Substitutions in a minibinder against an ABM domain-containing protein

The target is an ABM domain-containing protein.

Target sequence: MSVVRIVRFKADPADTEEMLVRRAAMVDVVRAKVPGLVEARLSRLEDGTWMDQWHYRTPEDAAAAVADADRHPEVRAAFALVTDPVGEMAEIVDVR

Starting minibinder sequence: SKTFLEKWNELKSESIKSAASDEEIKAIEQVVSGMKVDSPDDRFVLFILKQLLNIFKLKKRMKQ

The predicted pose of the binder on its target:
């Protein structure tokens, strides 16, 4: 059963362009290591909070990606621009 | 600490491909509760551990 990791976070508005560049590199590295990453969708909420949704084919794919995260400088670099991150994990029940 | 990261690496290698056990979840919770956040590295590692905890709790529920 597929799952989504949801992270809400803040970032300095002045860092937006750099954050997106670093995020693209992070996504590329994770997808290369974890083929089960289906999609990484970033949304901006009305109050400026970012909501990032990483869709994995299985919870095992999500675990593999997160467990290996500290070995990739691209992941650490993207995270460095993020403040107040709050994460949650959800089962995807229905997609149309 | 240095030994913390080594213990974490041992735990995650067993957990990645199997359903998380109560022992694995408890071990992660103990590390998270005892961790002092004094540096950017500590902040990053703590977030990783919290994300893994969320995943393992979901896996346990899905096995029911």
């Amino acid at each position: 059963m597929s799952v989504v990791r949801i992270v809400r976070f803040k970032a300095d508005p002045a860092d937006t362009e750099e954050m997106l560049v670093r995020r693209a590199a992070m996504v590329d590295v994770v997808r290369a290591k974890v083929p089960g990453l289906v999609e990484a969708r970033l949304s901006r909420l009305e109050d400026g909070t970012w909501m990032d949704q990483w869709h994995y084919r299985t919870p095992e794919d999500a675990a593999a990606a997160v467990a290996d995260a500290d070995r990739h400088p691209e992941v650490r670099a993207a995270f460095a621009l993020v403040t107040d991150p709050v994460g949650e994990m959800a089962e995807i029940v229905d997609v149309r | 600490s240095k030994t913390f990261l080594e213990k974490w690496n041992e735990l995650k290698s067993e957990s990645i491909k199997s359903a998380a056990s109560d022992e694995e979840i408890k071990a992660i919770e103990q590390v998270v509760s005892g961790m002092k956040v004094d540096s950017p590295d500590d902040r990053f590692v703590l977030f990783i551990l919290k994300q893994l905890l969320n995943i393992f709790k979901l896996k346990k529920r899905m096995k029911q």

All structures and binding outcomes described here are computational predictions, and none has been measured.

The first variant changes binder Ile48 to Leu and Lys63 to Arg. According to the prediction, it binds the target better than the starting design. In the binder's third helix, Leu48 keeps isoleucine's contacts with target Ala69 and Asp70 but gives up Val66, while position 63 stays off the interface. Binder Trp8 now rests against target Asp70 and hydrogen-bonds to it, a plausible source of the gain. Both substitutions are carried forward, and this design becomes the incumbent.

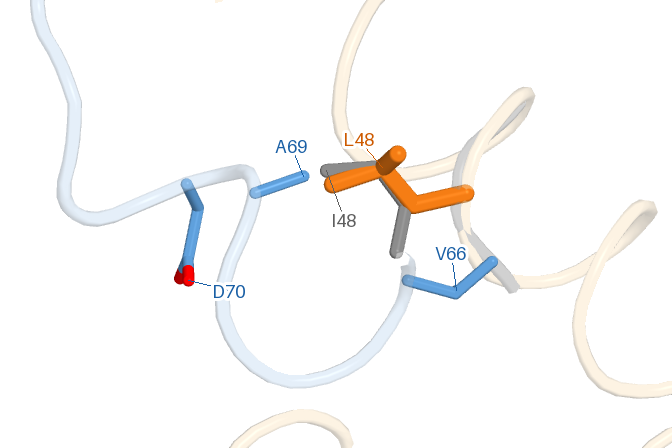
Ile48 to Leu beside target Val66, Ala69 and Asp70, with the old side chain in gray, the new one in orange and target residues in blue. Dashes in these pictures mark polar contacts in a single prediction; only those that persist from model to model count as bonds in the text.

The next variant changes Arg43 to Ser and Gln51 to Leu, both in the third helix. It is predicted to stick to the target much less tightly than the incumbent. Arg43 lies against target Phe79 and hydrogen-bonds to the backbone of Phe79 and Val82, all of which the short serine forfeits. Leu51 retains target Arg5 and Val66 and adds Gly87, but may be a poor neighbor for the charged arginine. The two effects cannot be separated.

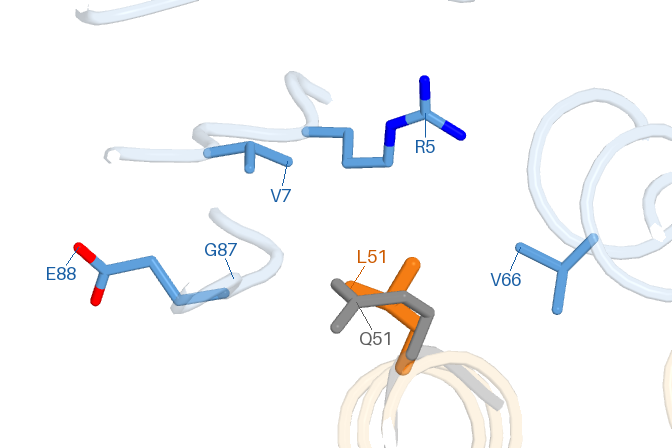
Gln51 to Leu near target Arg5, Val66 and Gly87.

In the calculations, Ser15 to Thr with Gln51 to Glu appears to compromise binding. Glu51 forms a salt bridge with target Arg5 and still meets Val66. However, Thr15 loses serine's faint contact with target Ala63 and Ala67, and binder Ile16 leaves target Ala63 and Ala64. The new charge pair may not repay the cost of removing water from a carboxylate beside a valine.

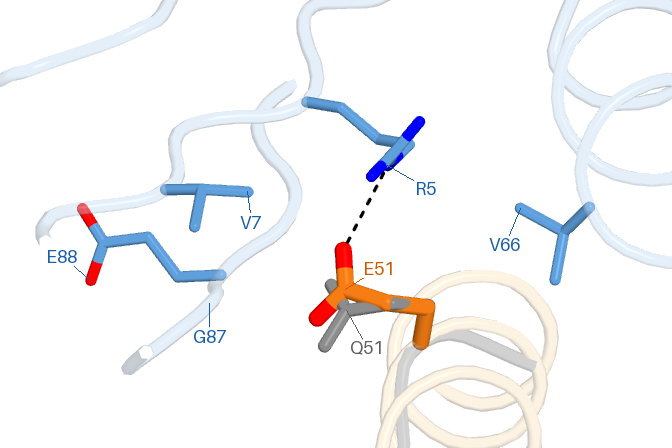
Gln51 to Glu near target Arg5 and Val66.

According to the prediction, the variant with Ile16 to Met and Leu48 to Val binds worse than the incumbent. Met16, in the loop after the first helix, covers the same target Ala63 and Ala64 as isoleucine. The shorter Val48 trades target Ala69 and Asp70 for Val66, and binder Trp8 no longer rests against Asp70. Poorer filling around that aspartate is a likely explanation.

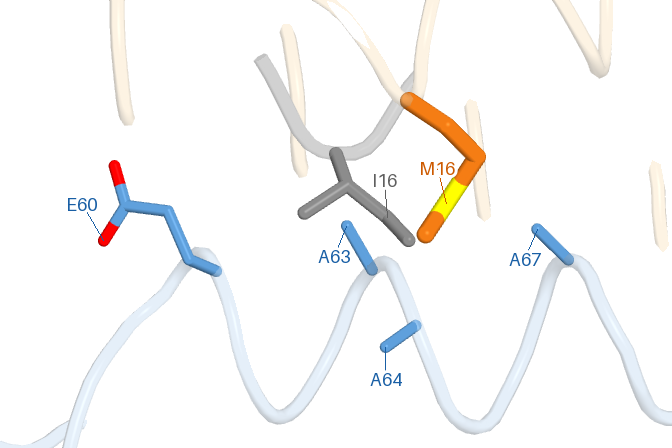
Ile16 to Met beside target Ala63 and Ala64.

Gln51 to Arg together with Leu52 to Ala makes the modelled binder hold the target less tightly. Arg51 keeps glutamine's contacts but brings a positive charge close to target Arg5, which probably repels it. Ala52, like the leucine, only grazes target Val66. Binder Trp8 also loses its hold on target Asp70, so repulsion need not be the whole cause.

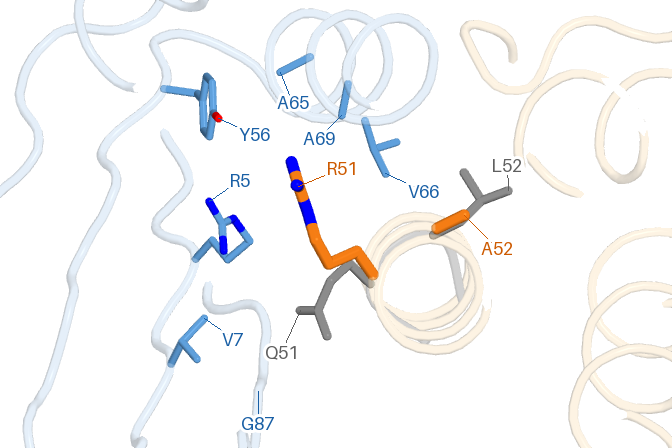
Gln51 to Arg and Leu52 to Ala near target Arg5, Val66 and Ala69.

Combining Leu52 to Lys with Ile55 to Leu appears to weaken predicted binding. Leu55 keeps target Ala62, Ala63 and Met89 but shifts from Val66 to Pro59. Lys52 remains at the fringe of target Val66, putting a charge beside a nonpolar surface. Either the altered shape or that charge could be responsible, and a new hydrogen bond from binder Arg61 to the target Met89 backbone does not compensate.

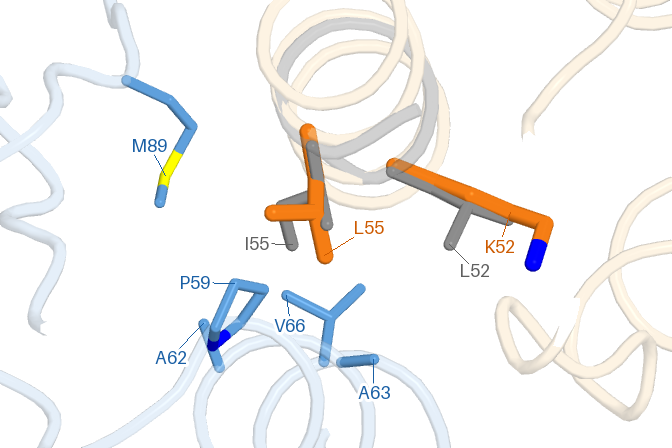
Ile55 to Leu and Leu52 to Lys among target Pro59, Ala62, Ala63, Val66 and Met89.

The variant with Arg43 to Lys and Lys59 to Pro is computed to bind worse than the incumbent. Lys43 preserves the charge but loses arginine's backbone hydrogen bonds and only skims target Phe79. Binder Pro59 gives up the lysine's salt bridge to target Glu60 and its contact with target Pro59. Proline also lacks the amide hydrogen that a helix needs, so it may distort the end of the third helix.

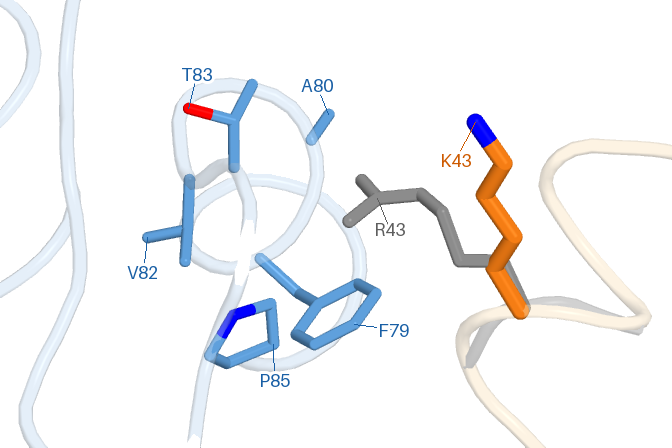
Arg43 to Lys near target Phe79 and Val82.

Asn54 to Asp with Lys59 to Ala leaves the binder sticking less tightly in the model. Asp54 still touches target Met89 but loses the hydrogen bond to the Gly87 backbone, plausibly because a carboxylate cannot donate one as an amide can. Ala59 retains target Pro59 but not the salt bridge to Glu60. Each substitution thus removes a polar link, and either could account for the decline.

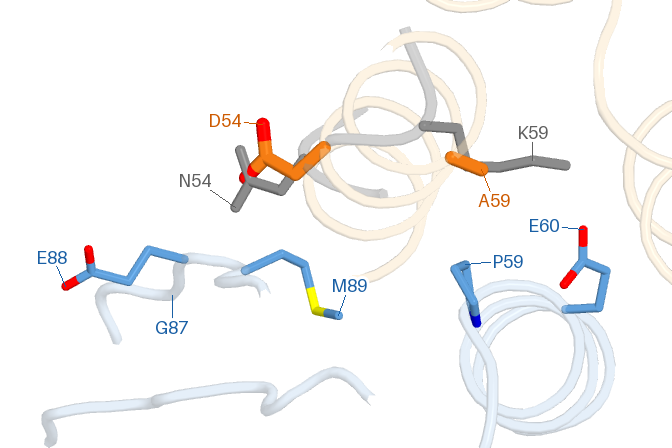
Asn54 to Asp and Lys59 to Ala near target Pro59, Glu60, Gly87 and Met89.

In the calculations, Lys12 to Val with Asp41 to Gln appears to compromise binding severely. Val12, in the first helix, keeps target Ala67 but loses the salt bridge to Asp70. Gln41, in the third, replaces the salt bridge to target Arg76 with a glancing contact, and the hydrogen bond from binder Trp8 to target Asp70 also disappears. These losses seem to outweigh any relief from removing a positive charge near target Arg71.

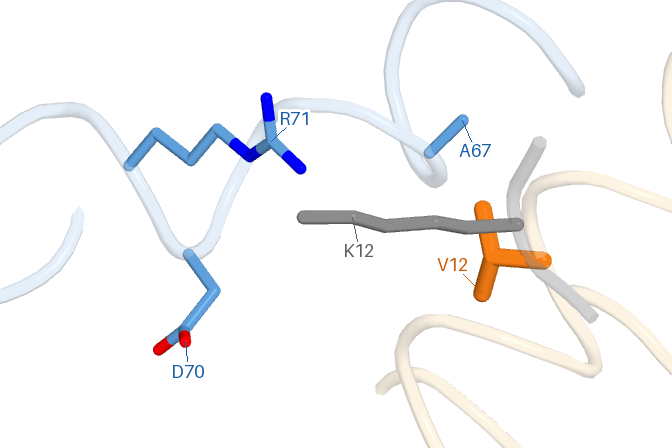
Lys12 to Val beside target Ala67, Asp70 and Arg71.

According to the prediction, the variant with Asp41 to Glu and Arg43 to Glu binds about as well as the incumbent, which stays in place. Glu41 preserves the salt bridge to target Arg76. Glu43 loses the backbone hydrogen bonds and most of the contact with target Phe79. Arg43 therefore seems less essential than its contacts suggest, although the longer acid at position 41, or added negative charge near target Arg76, could mask a loss.

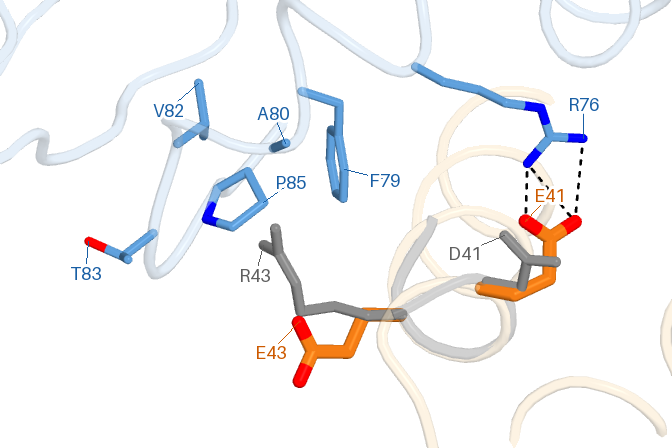
Arg43 to Glu and Asp41 to Glu near target Arg76, Phe79 and Val82.

Leu52 to Lys, now paired with Ile55 to Met, is expected to make the binder stick less tightly. Met55 behaves like Leu55, reaching target Pro59 and leaving Val66 while keeping Ala62, Ala63 and Met89. Lys52 again only brushes target Val66. The patch may prefer isoleucine's shape, but both variants contain Lys52, which could equally explain them.

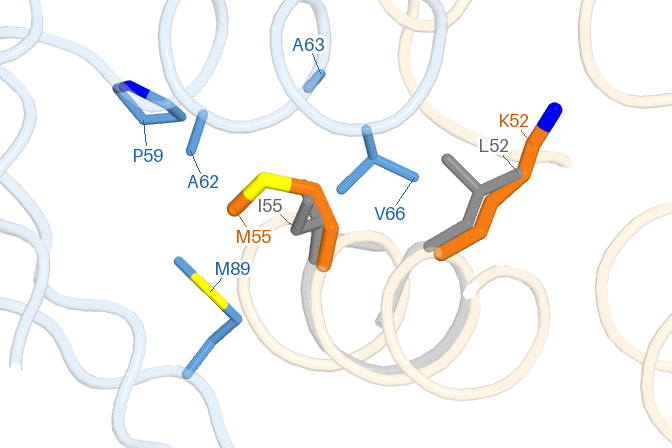
Ile55 to Met and Leu52 to Lys among target Pro59, Ala62, Ala63, Val66 and Met89.

Arg43 to Ile with Lys59 to Pro appears to reduce computed binding. Ile43 maintains nonpolar contact with target Phe79 without the hydrogen bonds. Binder Pro59 again loses target Pro59 and Glu60, and binder Met62 also leaves target Pro59. The recurring decline points toward the proline, although neither variant tests it alone.

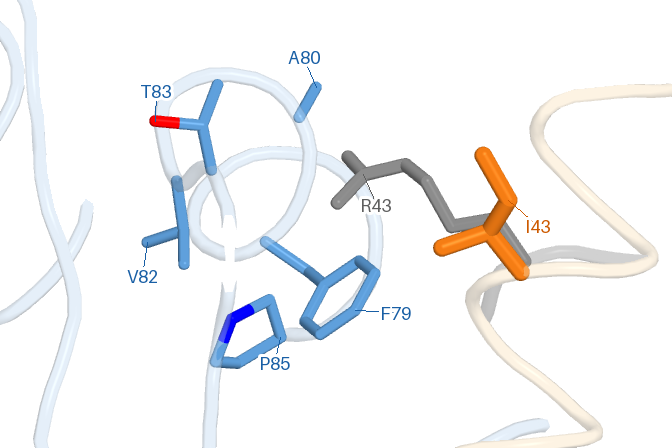
Arg43 to Ile near target Phe79 and Val82.

The variant with Leu48 to Asn and Lys50 to Ser is predicted to bind worse than the incumbent. Position 50 has no lasting contact with the target in either form. Asn48 only skims target Val66 and Ala69, where leucine sat firmly against Ala69 and Asp70, and binder Trp8 loses Asp70 as well. A small polar side chain probably fills this space poorly.

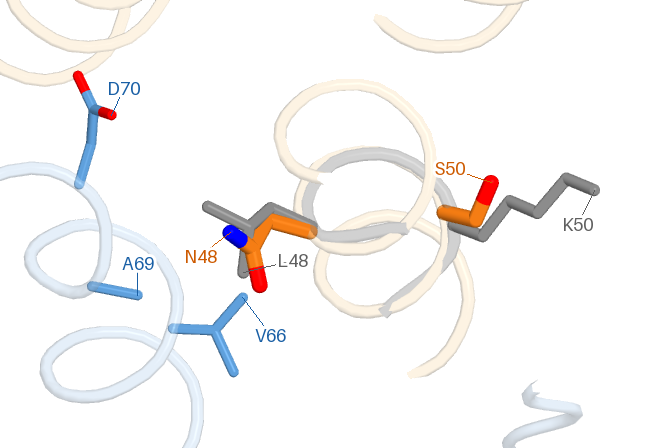
Leu48 to Asn and Lys50 to Ser, shown with target Val66, Ala69 and Asp70.

Leu48 to Ala with Ile55 to Leu makes the modelled binder stick far less tightly. Ala48 abandons target Ala69 and Asp70 and scarcely reaches Val66, while Leu55 again moves from target Val66 to Pro59. Together with the valine and asparagine variants, this suggests that position 48 needs a large aliphatic side chain, although Leu55 may share the cost.

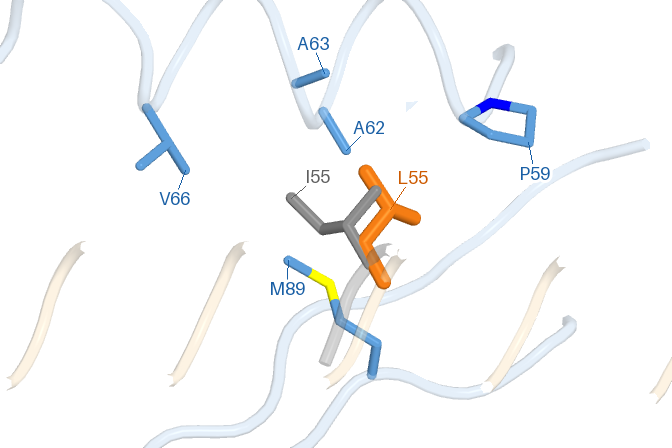
Ile55 to Leu among target Pro59, Ala62, Ala63, Val66 and Met89.

In the calculations, Arg43 to Gly with Phe44 to His appears to compromise binding severely. Phe44 spans target Ala69, Asp70, Val75, Arg76 and Phe79, whereas the smaller, more polar histidine loses Ala69 and Asp70. Gly43 drops the backbone hydrogen bonds and may loosen the helix. Binder Trp8 and Lys12 also lose their polar links to target Asp70, suggesting that the disturbance extends to the first helix.

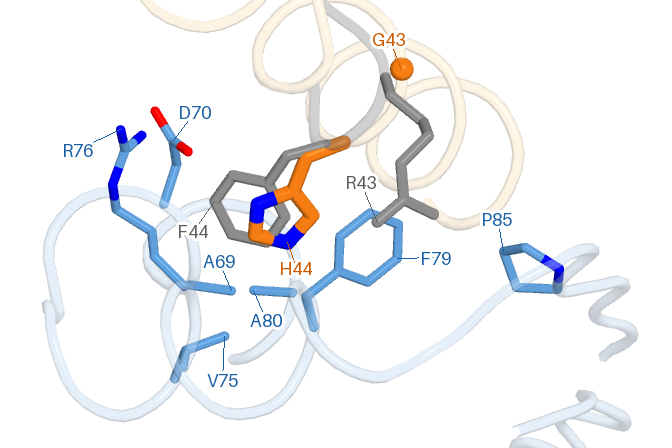
Phe44 to His and Arg43 to Gly near target Ala69, Asp70, Val75, Arg76 and Phe79.

According to the prediction, the variant with Arg43 to Tyr and Leu52 to Ala binds worse than the incumbent. Tyr43 lies against target Phe79 and Pro85 but lacks the backbone hydrogen bonds, and Ala52 stays marginal to target Val66. Binder Trp8 and Lys12 lose their links to target Asp70. Trp8 did so in the earlier Ala52 variant too, so Leu52 may help position the first helix.

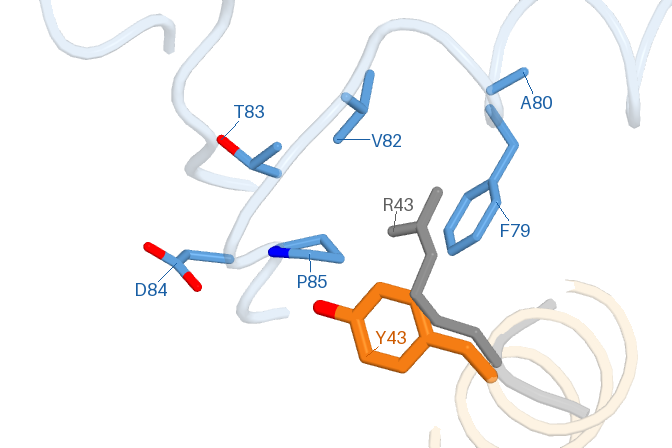
Arg43 to Tyr near target Phe79, Val82 and Pro85.

Leu11 to Ile with Ile16 to Val is predicted to make the binder stick more tightly. Position 11, in the first helix, stays clear of the target, and the smaller Val16 keeps target Ala64 but releases Ala63. Elsewhere, binder Trp8 gains target Ala67, Leu48 gains Val66 and Leu52 gains Ala63. The benefit may be indirect, with the helices settling more closely onto the target. Both substitutions are carried into the new incumbent.

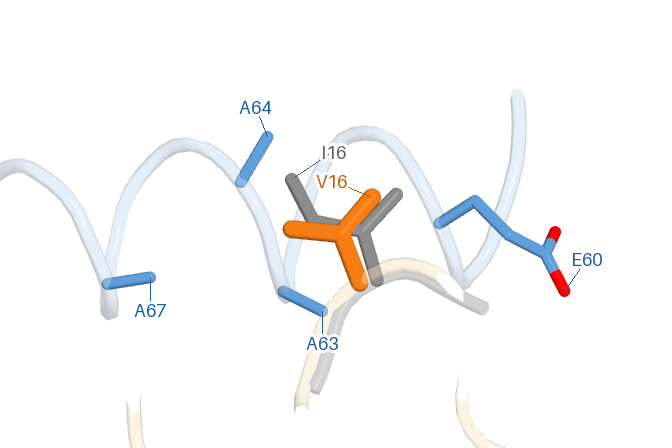
Ile16 to Val beside target Ala63 and Ala64.

Trp8 to His with Phe47 to Met appears to compromise predicted binding severely. No reliable bound arrangement emerges, so the new side chains cannot be assigned contacts. In the incumbent, Trp8 covers target Val66, Ala67 and Asp70 and hydrogen-bonds to Asp70, while Phe47 lies against target Val7, Phe79 and Pro85. Replacing both large rings probably removes key anchors, though their separate contributions are unknown.

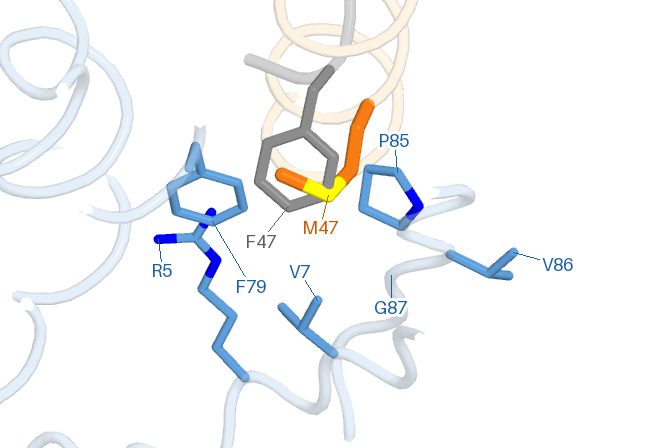
Phe47 to Met near target Val7, Phe79 and Pro85.

According to the prediction, the variant with Lys17 to Asn and Val45 to Ile binds better than the incumbent. Neither original residue has a lasting target contact. Asn17, in the loop, now grazes target Glu60, and Ile45, in the third helix, grazes target Asp70. Binder Leu52 gains target Val66, while Ile55 loses it and Met62 loses target Glu91. These small shifts do not clearly explain the gain. Both substitutions are carried forward.

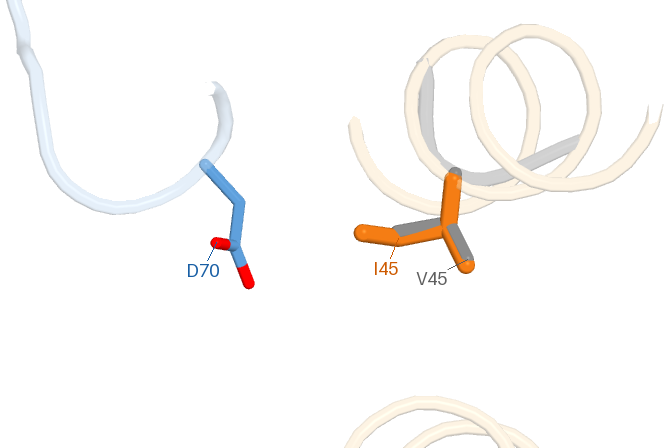
Val45 to Ile near target Asp70.

This last design is the best overall. It carries Leu11 to Ile, Ile16 to Val, Lys17 to Asn, Val45 to Ile, Ile48 to Leu and Lys63 to Arg, and is predicted to bind far better than the starting design, with a confidently modelled interface.

Final sequence: SKTFLEKWNEIKSESVNSAASDEEIKAIEQVVSGMKVDSPDDRFILFLLKQLLNIFKLKKRMRQ

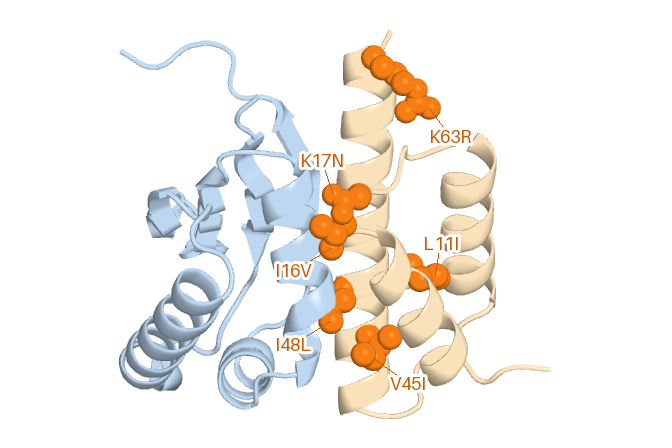
The final complex, with the target in pale blue, the binder in pale orange and side chains that differ from the start as orange spheres.

The predictions favor a binder that covers this target's nonpolar surface with large side chains, though paired substitutions make each assignment an inference. Aromatic rings suit binder positions 8, 44 and 47, with Trp8 hydrogen-bonding to target Asp70 and the phenylalanines meeting target Phe79. Leu48, Leu52 and Ile55 suit the target helix from Ala62 to Asp70, and a compact valine at position 16 suits target Ala64. Binder Leu58 and Met62 extend the coverage to target Val3 and Met1 but are untested.

Around this core, the predictions favor lysines at binder positions 12 and 59 for target Asp70 and Glu60, and an acid at 41 for target Arg76. Neutral amides fit at 51, beside target Arg5, and at 54, against the target Gly87 backbone. Arg43 bonds to the target backbone but seems replaceable in at least one setting. The changes to avoid are smaller or polar residues at 48, alanine or lysine at 52, a charge or leucine at 51, proline at 59, and loss of the aromatic rings or the salt bridges.